# Side-chain replacements in a nanobody against an RNase H domain

The target was an RNase H type-1 domain-containing protein, possibly just one domain of it, and the binder was a nanobody (VHH). All structures and binding changes here came from computation rather than observation.

Target sequence: MKRIDIYIYTACHARKTGPAVYRAILEYVTVKTNLLIDEGKIEDTTKNRAVVEAALRALHRIKKGERMEITIHTESEYFIRILKDLNRYAGADWQKANKQNIKNADLWKQIYVFATLHKLRADLNLDKYNCKTILEGRLTDD

Starting nanobody: QVQLVETGGGLVQPGGSLRLSCTASGFTFSIYIMTWYRQAPGKQRELVAVISTDNGLINYTDSVRGRFTISRDNTKNMVYLQMNSLKPEDTAVYYCNVVELNSWGQGTQVTVSS

Predicted structure:
Amino acid sequence: MKRIDIYIYTACHARKTGPAVYRAILEYVTVKTNLLIDEGKIEDTTKNRAVVEAALRALHRIKKGERMEITIHTESEYFIRILKDLNRYAGADWQKANKQNIKNADLWKQIYVFATLHKLRADLNLDKYNCKTILEGRLTDD
Amino acid sequence: QVQLVETGGGLVQPGGSLRLSCTASGFTFSIYIMTWYRQAPGKQRELVAVISTDNGLINYTDSVRGRFTISRDNTKNMVYLQMNSLKPEDTAVYYCNVVELNSWGQGTQVTVSS
Repeated sequence: MKRIDIYIYTACHARKTGPAVYRAILEYVTVKTNLLIDEGKIEDTTKNRAVVEAALRALHRIKKGERMEITIHTESEYFIRILKDLNRYAGADWQKANKQNIKNADLWKQIYVFATLHKLRADLNLDKYNCKTILEGRLTDD
Repeated sequence: QVQLVETGGGLVQPGGSLRLSCTASGFTFSIYIMTWYRQAPGKQRELVAVISTDNGLINYTDSVRGRFTISRDNTKNMVYLQMNSLKPEDTAVYYCNVVELNSWGQGTQVTVSS
């Protein structure tokens, strides 16, 4: 099974909602390392939601009808935790034990569709591509 | 403006077959993953089948695997669900869906009954 590693970078300083910027680096290794960069701005979002949105936008770049092993690398413990339990949340109609919907269920439902087509995992991003400082600078640009 | 129209439902005996069709309009069909969901009375809507932007990657819920076949025709903006060896448990309203656009059709009723 072919492997794609997606390295997610986001910058969002909002206490409630506000703008975020993201960069997703899709790494596909054959005889050489191939990179696809997906980046942009997300309006009226939170820190946690911006990570989920960035991951989803990156997943939409995978258009091939071939099953992949996809690892999403992020600093977000929130993202890693929810992704680990994704099948359980889907089976529970996206509700927590207290019957409230999980946060960002609208985006997690979309990620779940990709998880049914591919082998989808999450892991840490230890700033492999040295984008953390640059991206935070872009958020504060004028 | 996004429009999804399901057809092909009906009443069928156990062991019978039906082919559902979904006609899509108002968006660039060929770049979106398409899904079929179903909802039985008193139950939650459940995922039945998923198809990638072409016919290359497909998945099914376990209860229909080997009996149902999803396919798509990007030249006609259509997605299909061929349902074979139907069981009473397959009785539901069937919906096609574009998850990314949160867009649903009106659904088509499938009833499997002796």

Numbering runs sequentially along each chain, with no antibody scheme. The target's site spanned two helical stretches, around H60 and from Q110 to L117, plus nearby loops, notably K63 to R67. It offered hydrophobic side chains (V113, F114, L117) beside several basic ones.

Each design was built on the best design so far and compared with it, and only improvements were kept.

## 1. Positions 57 and 58

The replacements were L to F at position 57 and I to S at position 58, both in CDR2. L57 had rested against the target's G65, E66, R67 and L117, while I58 only grazed L117.

Model output for the pair: impaired binding. No reliable binding geometry emerged, so the contacts offered no explanation.

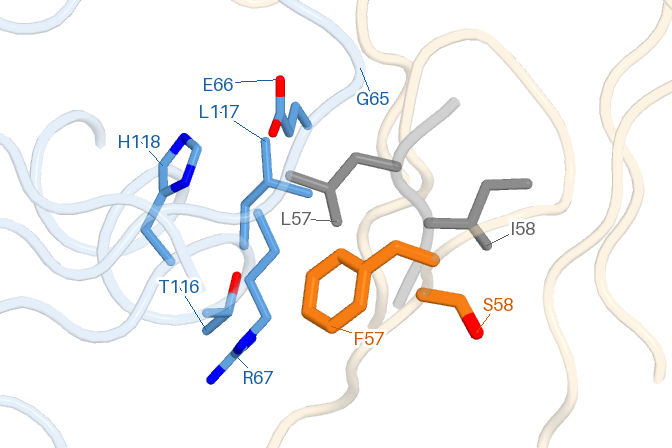
L to F at 57 and I to S at 58 near target G65–R67 and L117, with old side chains gray, new ones orange and target residues blue. In every panel, a dashed line is a polar contact in that particular model; the description keeps to bonds found in a majority of the models.

## 2. Positions 35, 54, 57 and 59

This design combined T to I at position 35, D to E at 54, L to F at 57 and N to Q at 59. T35 and D54 had brushed target V113 and G65, respectively. L57 had bridged the target's loop and L117, and N59 had hydrogen-bonded to target T116's backbone.

Checked in silico, it looked like a downgrade, and its placement was uncertain. Glutamine's extra length may have disturbed the hydrogen bond, but there were four suspects.

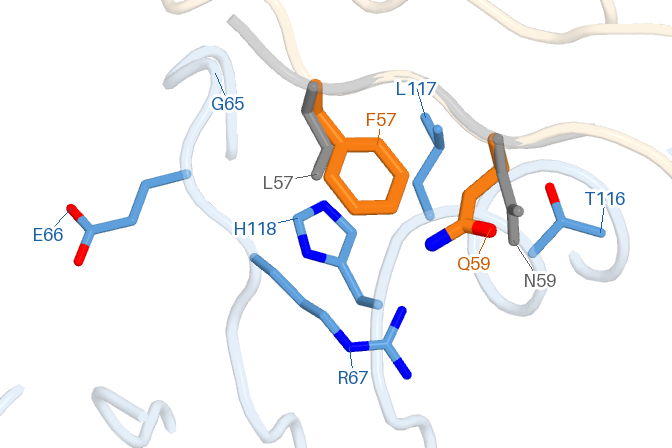
L to F at 57 and N to Q at 59, overlaid on the earlier pose near target G65–R67 and T116–H118.

## 3. Positions 54 and 57

Next came D to V at position 54, which skimmed target G65, and L to H at position 57, which lay against G65–R67 and L117.

Taken together, these appeared to disfavor predicted binding, and the model could not settle on a complex. Polar histidine may have been a poor partner for target L117.

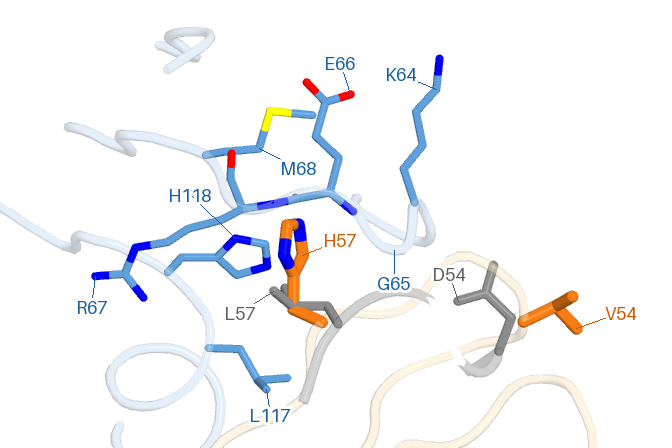
L to H at 57 and D to V at 54, overlaid on the earlier pose near target K64–M68 and L117.

## 4. Positions 54 and 57

Here the replacements were D to N at position 54, at the edge of target G65, and L to R at position 57, beside target R67 and L117.

The model predicted impaired binding, without a trustworthy pose. Removing an acid and adding a base next to the target's lysine- and arginine-rich loop was plausibly unfavorable.

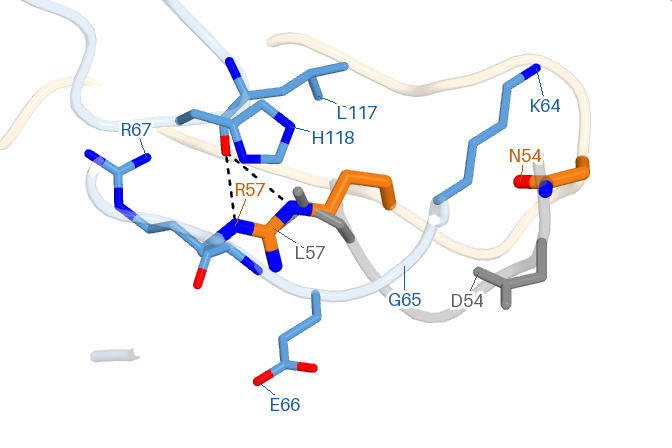
L to R at 57 and D to N at 54, near target K64–R67 and L117.

## 5. Positions 52 and 57

This design paired S to A at position 52 with L to I at position 57. S52 had lightly touched target G65 and L117, both of which L57 packed against.

In silico it was a downgrade, with no dependable docking. Isoleucine branches closer to the backbone than leucine and might have fitted differently, though losing serine's hydroxyl could equally have mattered.

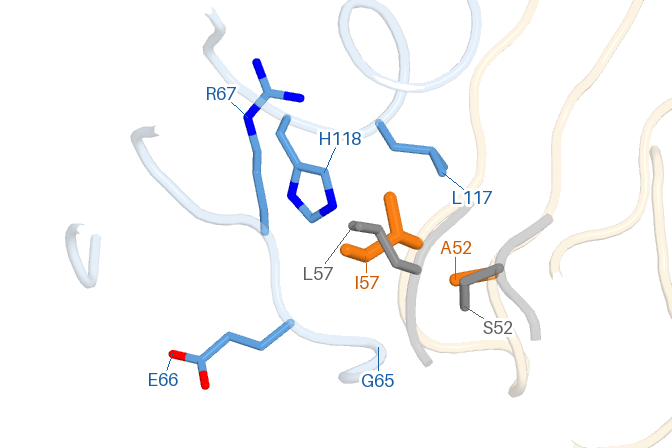
L to I at 57 and S to A at 52, near target G65–R67 and L117.

## 6. Positions 58 and 59

The replacements were I to W at position 58, marginally touching target L117, and N to Y at position 59, hydrogen-bonded to target T116's backbone.

As a pair, they appeared to weaken modelled binding and left the pose unresolved. Two large rings may have been unable to preserve the short polar contact.

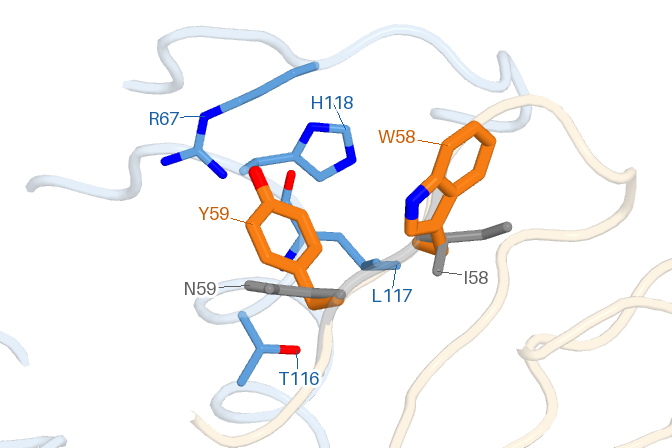
N to Y at 59 and I to W at 58, overlaid on the earlier pose near target R67 and T116–H118.

## 7. Positions 33, 57, 99 and 100

This design made I to L at position 33, L to R at 57, V to G at 99 and E to F at 100. On the target, I33 had covered V113, F114 and L117, L57 had met G65–R67 and L117, V99 had touched Q110 and V113, and E100 had hydrogen-bonded to H60.

Model output: impaired binding, with no convincing complex. Glycine removed a packing side chain and arginine added charge near target R67, so either might have contributed.

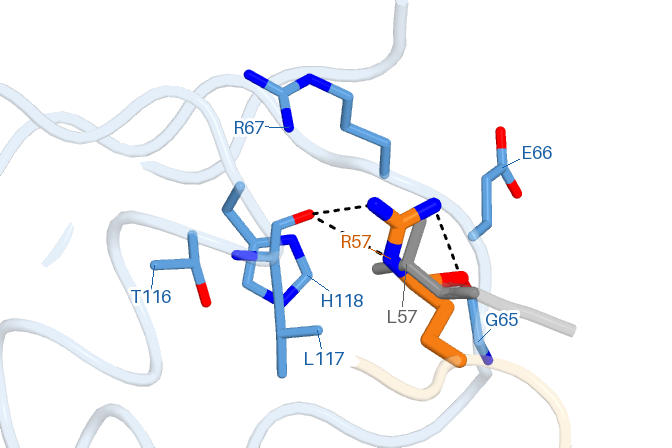
L to R at 57, near target G65–R67 and T116–H118.

## 8. Positions 54 and 100

The replacements were D to S at position 54, which grazed target G65, and E to Y at position 100 in CDR3, which packed against and hydrogen-bonded to target H60.

Checked in silico, this looked like a large upgrade, and it became the best design so far. Y100 lay against target R57 and H60 and made a backbone hydrogen bond with Q110. The nanobody's Y32 also reached H60, while S54 had no consistent contact. T53 lost its hydrogen bond to target K63, and V99 lost Q110.

Aromatic rings pack well against arginine and histidine, which made tyrosine the likelier contributor, although it was not tested alone.

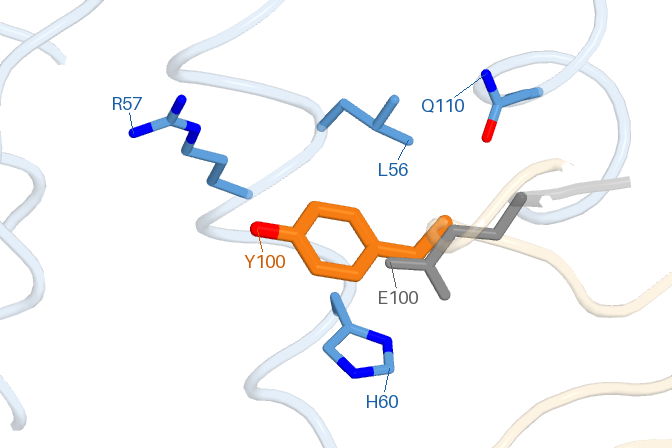
E to Y at 100, with target L56, R57, H60 and Q110.

## 9. Positions 32 and 100

Next were Y to R at position 32 and Y to W at position 100. Both tyrosines had packed against target H60, with Y100 also reaching R57 and Q110.

Together, these appeared to strongly disfavor predicted binding, and no reliable pose remained. Arginine may have been unwelcome on this basic surface, or tryptophan too bulky.

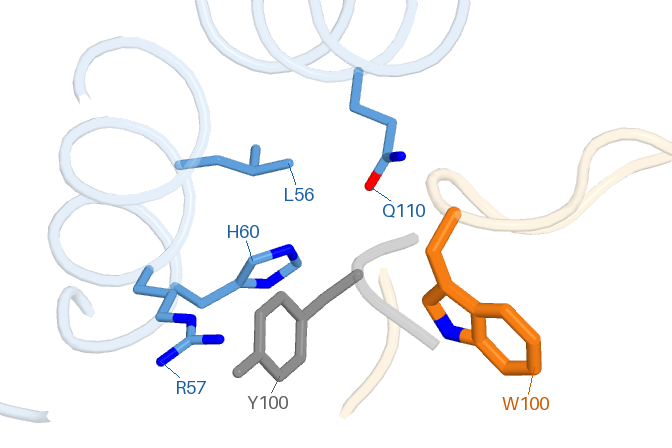
Y to W at 100, with target L56, R57, H60 and Q110.

## 10. Positions 31, 33, 57 and 58

This design combined I to D at position 31, I to L at 33, L to F at 57 and I to S at 58. I31 had formed a backbone hydrogen bond with target K63, and I33 had contacted target F114 and L117. L57 had met G65–R67 and L117, which I58 grazed.

The model predicted improved binding, making this the best design so far. D31, L33 and S58 kept their predecessors' contacts, and F57 added target H118. Aspartate may have complemented K63's charge. The same 57/58 pair had lost ground in design 1, so either the other replacements or the changed background probably mattered.

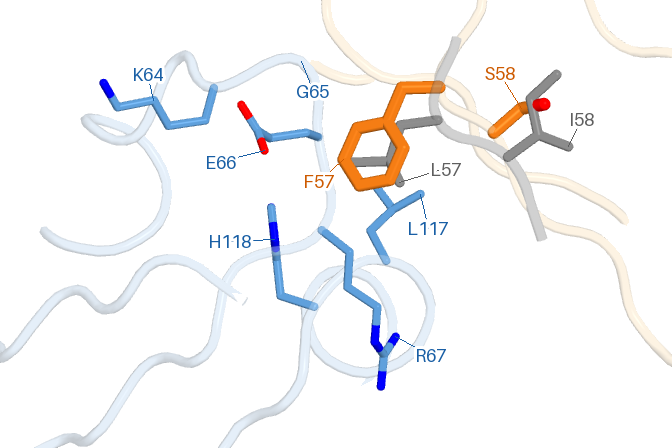
L to F at 57 and I to S at 58, near target K64–R67, L117 and H118.

## 11. Positions 53, 58, 59 and 100

The replacements were T to V at position 53, S to G at 58, N to K at 59 and Y to F at 100. T53 and S58 had skimmed target K63 and L117, respectively. N59 had bonded to target T116, and Y100 had contacted L56, R57, H60 and Q110.

In silico this was a severe downgrade, with uncertain placement. Losing asparagine's amide or tyrosine's hydroxyl could have hurt, but neither was isolated.

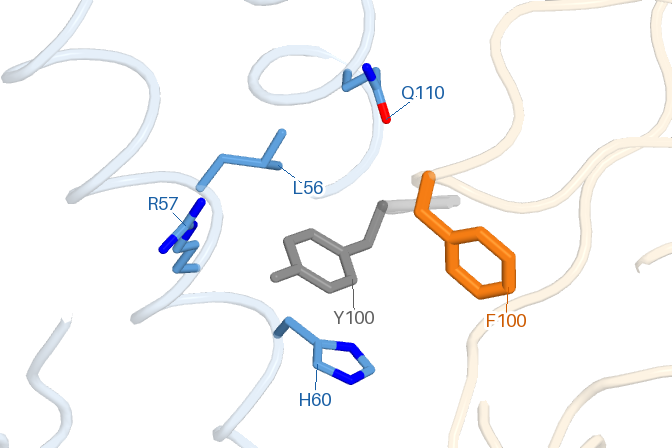
Y to F at 100, overlaid on the earlier pose with target L56, R57, H60 and Q110.

## 12. Positions 50 and 99

Here the replacements were V to L at position 50, which sat against target V113 and L117, and V to S at position 99, which touched F114.

Jointly, they appeared to weaken modelled binding sharply, leaving no credible complex. Leucine may have crowded the hydrophobic patch while serine covered it poorly.

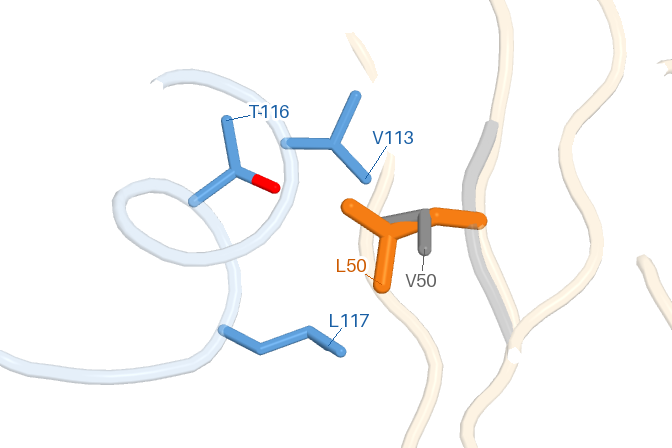
V to L at 50, overlaid on the earlier pose with target V113, T116 and L117.

## 13. Positions 31 and 100

This design paired D to L at position 31, whose backbone bonded to target K63, with Y to W at position 100, which lay against target L56, R57 and H60.

Model output: greatly impaired binding, with an unresolved pose. Tryptophan had now featured in two steep losses, suggesting a poor fit, though removing the acid near K63 was another possible cause.

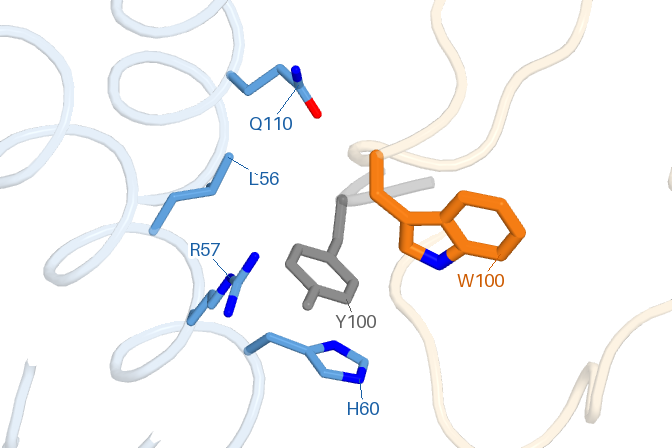
Y to W at 100, overlaid on the earlier pose with target L56, R57, H60 and Q110.

## 14. Positions 53 and 57

The replacements were T to L at position 53, which just brushed target K63, and F to L at position 57, which spanned target G65–R67, L117 and H118.

Checked in silico, this looked like an upgrade and became the best design so far. L53 packed against K63, while the restored L57 retained E66, R67 and L117 but gave up G65 and H118. Leucine at 53 probably suited lysine's hydrocarbon stem, although the two effects could not be separated.

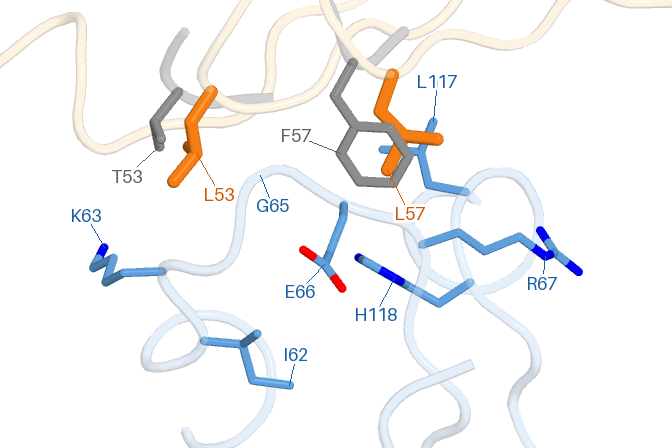
F to L at 57 and T to L at 53, near target K63, G65–R67 and L117.

## 15. Positions 57 and 102

Next came L to F at position 57, against target E66, R67 and L117, and N to S at position 102, against target Q110.

Taken together, these appeared to strongly disfavor predicted binding, and the model found no dependable arrangement. Phenylalanine had been tolerated in design 10, so the shorter serine or the new L53 background may have been responsible.

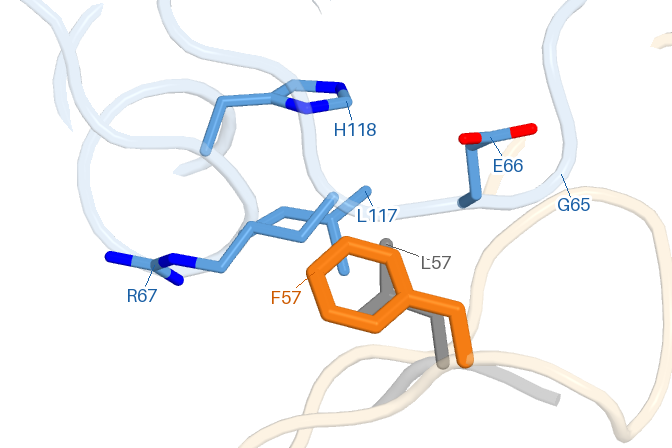
L to F at 57, near target G65–R67, L117 and H118.

## 16. Positions 33 and 102

This design made L to A at position 33, which covered target F114 and L117, and N to F at position 102, which met target Q110.

The model predicted greatly impaired binding. F102 still contacted Q110, but A33 lost F114 and hardly reached L117. The lost hydrophobic packing was the likelier cause.

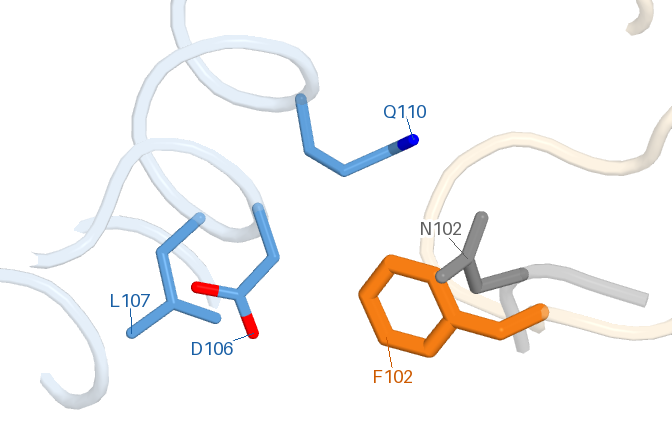
N to F at 102, with target D106, L107 and Q110.

## 17. Positions 52 and 100

The replacements were S to T at position 52, lightly touching target K64 and L117, and Y to I at position 100, contacting target L56, R57, H60 and Q110.

In silico this was a major downgrade. Yet I100 kept the same partners, T52 packed against L117, and the nanobody's L47 gained target V113, although N102 lost Q110. These contacts did not explain so large a drop, but isoleucine may have been a poor substitute for a flat ring.

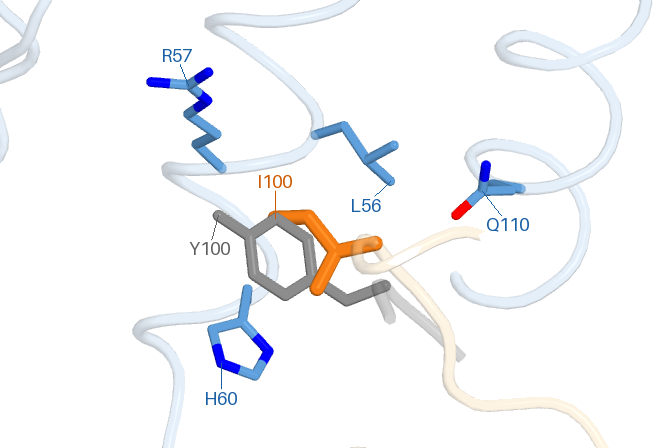
Y to I at 100, with target L56, R57, H60 and Q110.

## 18. Positions 31 and 32

This design paired D to E at position 31, whose backbone bonded to target K63, with Y to W at position 32, which rested on target H60.

Together, these appeared to weaken modelled binding substantially. E31 lost the hydrogen bond and only grazed H60 and K63, while W32 stayed on H60. Y100 gained a hydrogen bond to target E53, but T35 and N102 lost their packing against target V113 and Q110, respectively. The larger side chains may have shifted CDR1.

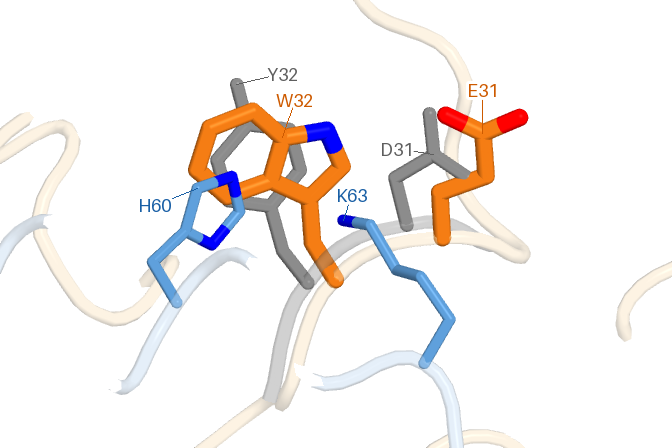
D to E at 31 and Y to W at 32, with target H60 and K63.

## What this target wants

Design 14 was the overall best, with a confidently modelled interface and far better predicted binding than the start. It carried D31, L33, L53, S54, S58 and Y100, with leucine restored at 57.

Final nanobody: QVQLVETGGGLVQPGGSLRLSCTASGFTFSDYLMTWYRQAPGKQRELVAVISLSNGLSNYTDSVRGRFTISRDNTKNMVYLQMNSLKPEDTAVYYCNVVYLNSWGQGTQVTVSS

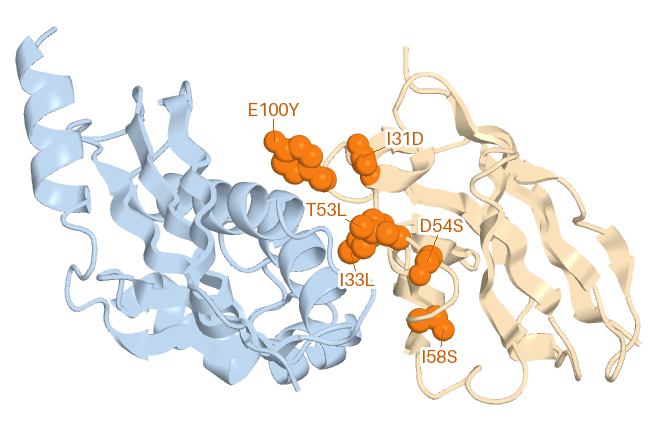
The final complex, with the target pale blue, the nanobody pale orange and side chains differing from the start as orange spheres.

Because replacements always came in groups, single-position preferences remained inferences. The predictions favored tyrosines at nanobody positions 32 and 100 around target H60, with Y100 also covering L56 and R57 and making a backbone hydrogen bond with Q110. They favored medium-sized aliphatic side chains (L33, V50, V99) over target V113, F114 and L117. In the framework, Q44 and L47 met target D93 and Y112.

Along the target's basic loop, the predictions favored D31 and L53 at K63, and leucine at 57, where phenylalanine was tolerated in only one background. They also favored keeping N59 bonded to target T116's backbone and N102 against Q110.

The predictions argued against adding positive charge at nanobody positions 32, 57 or 59, shrinking 33 or 99, and exchanging either tyrosine, even for another aromatic residue.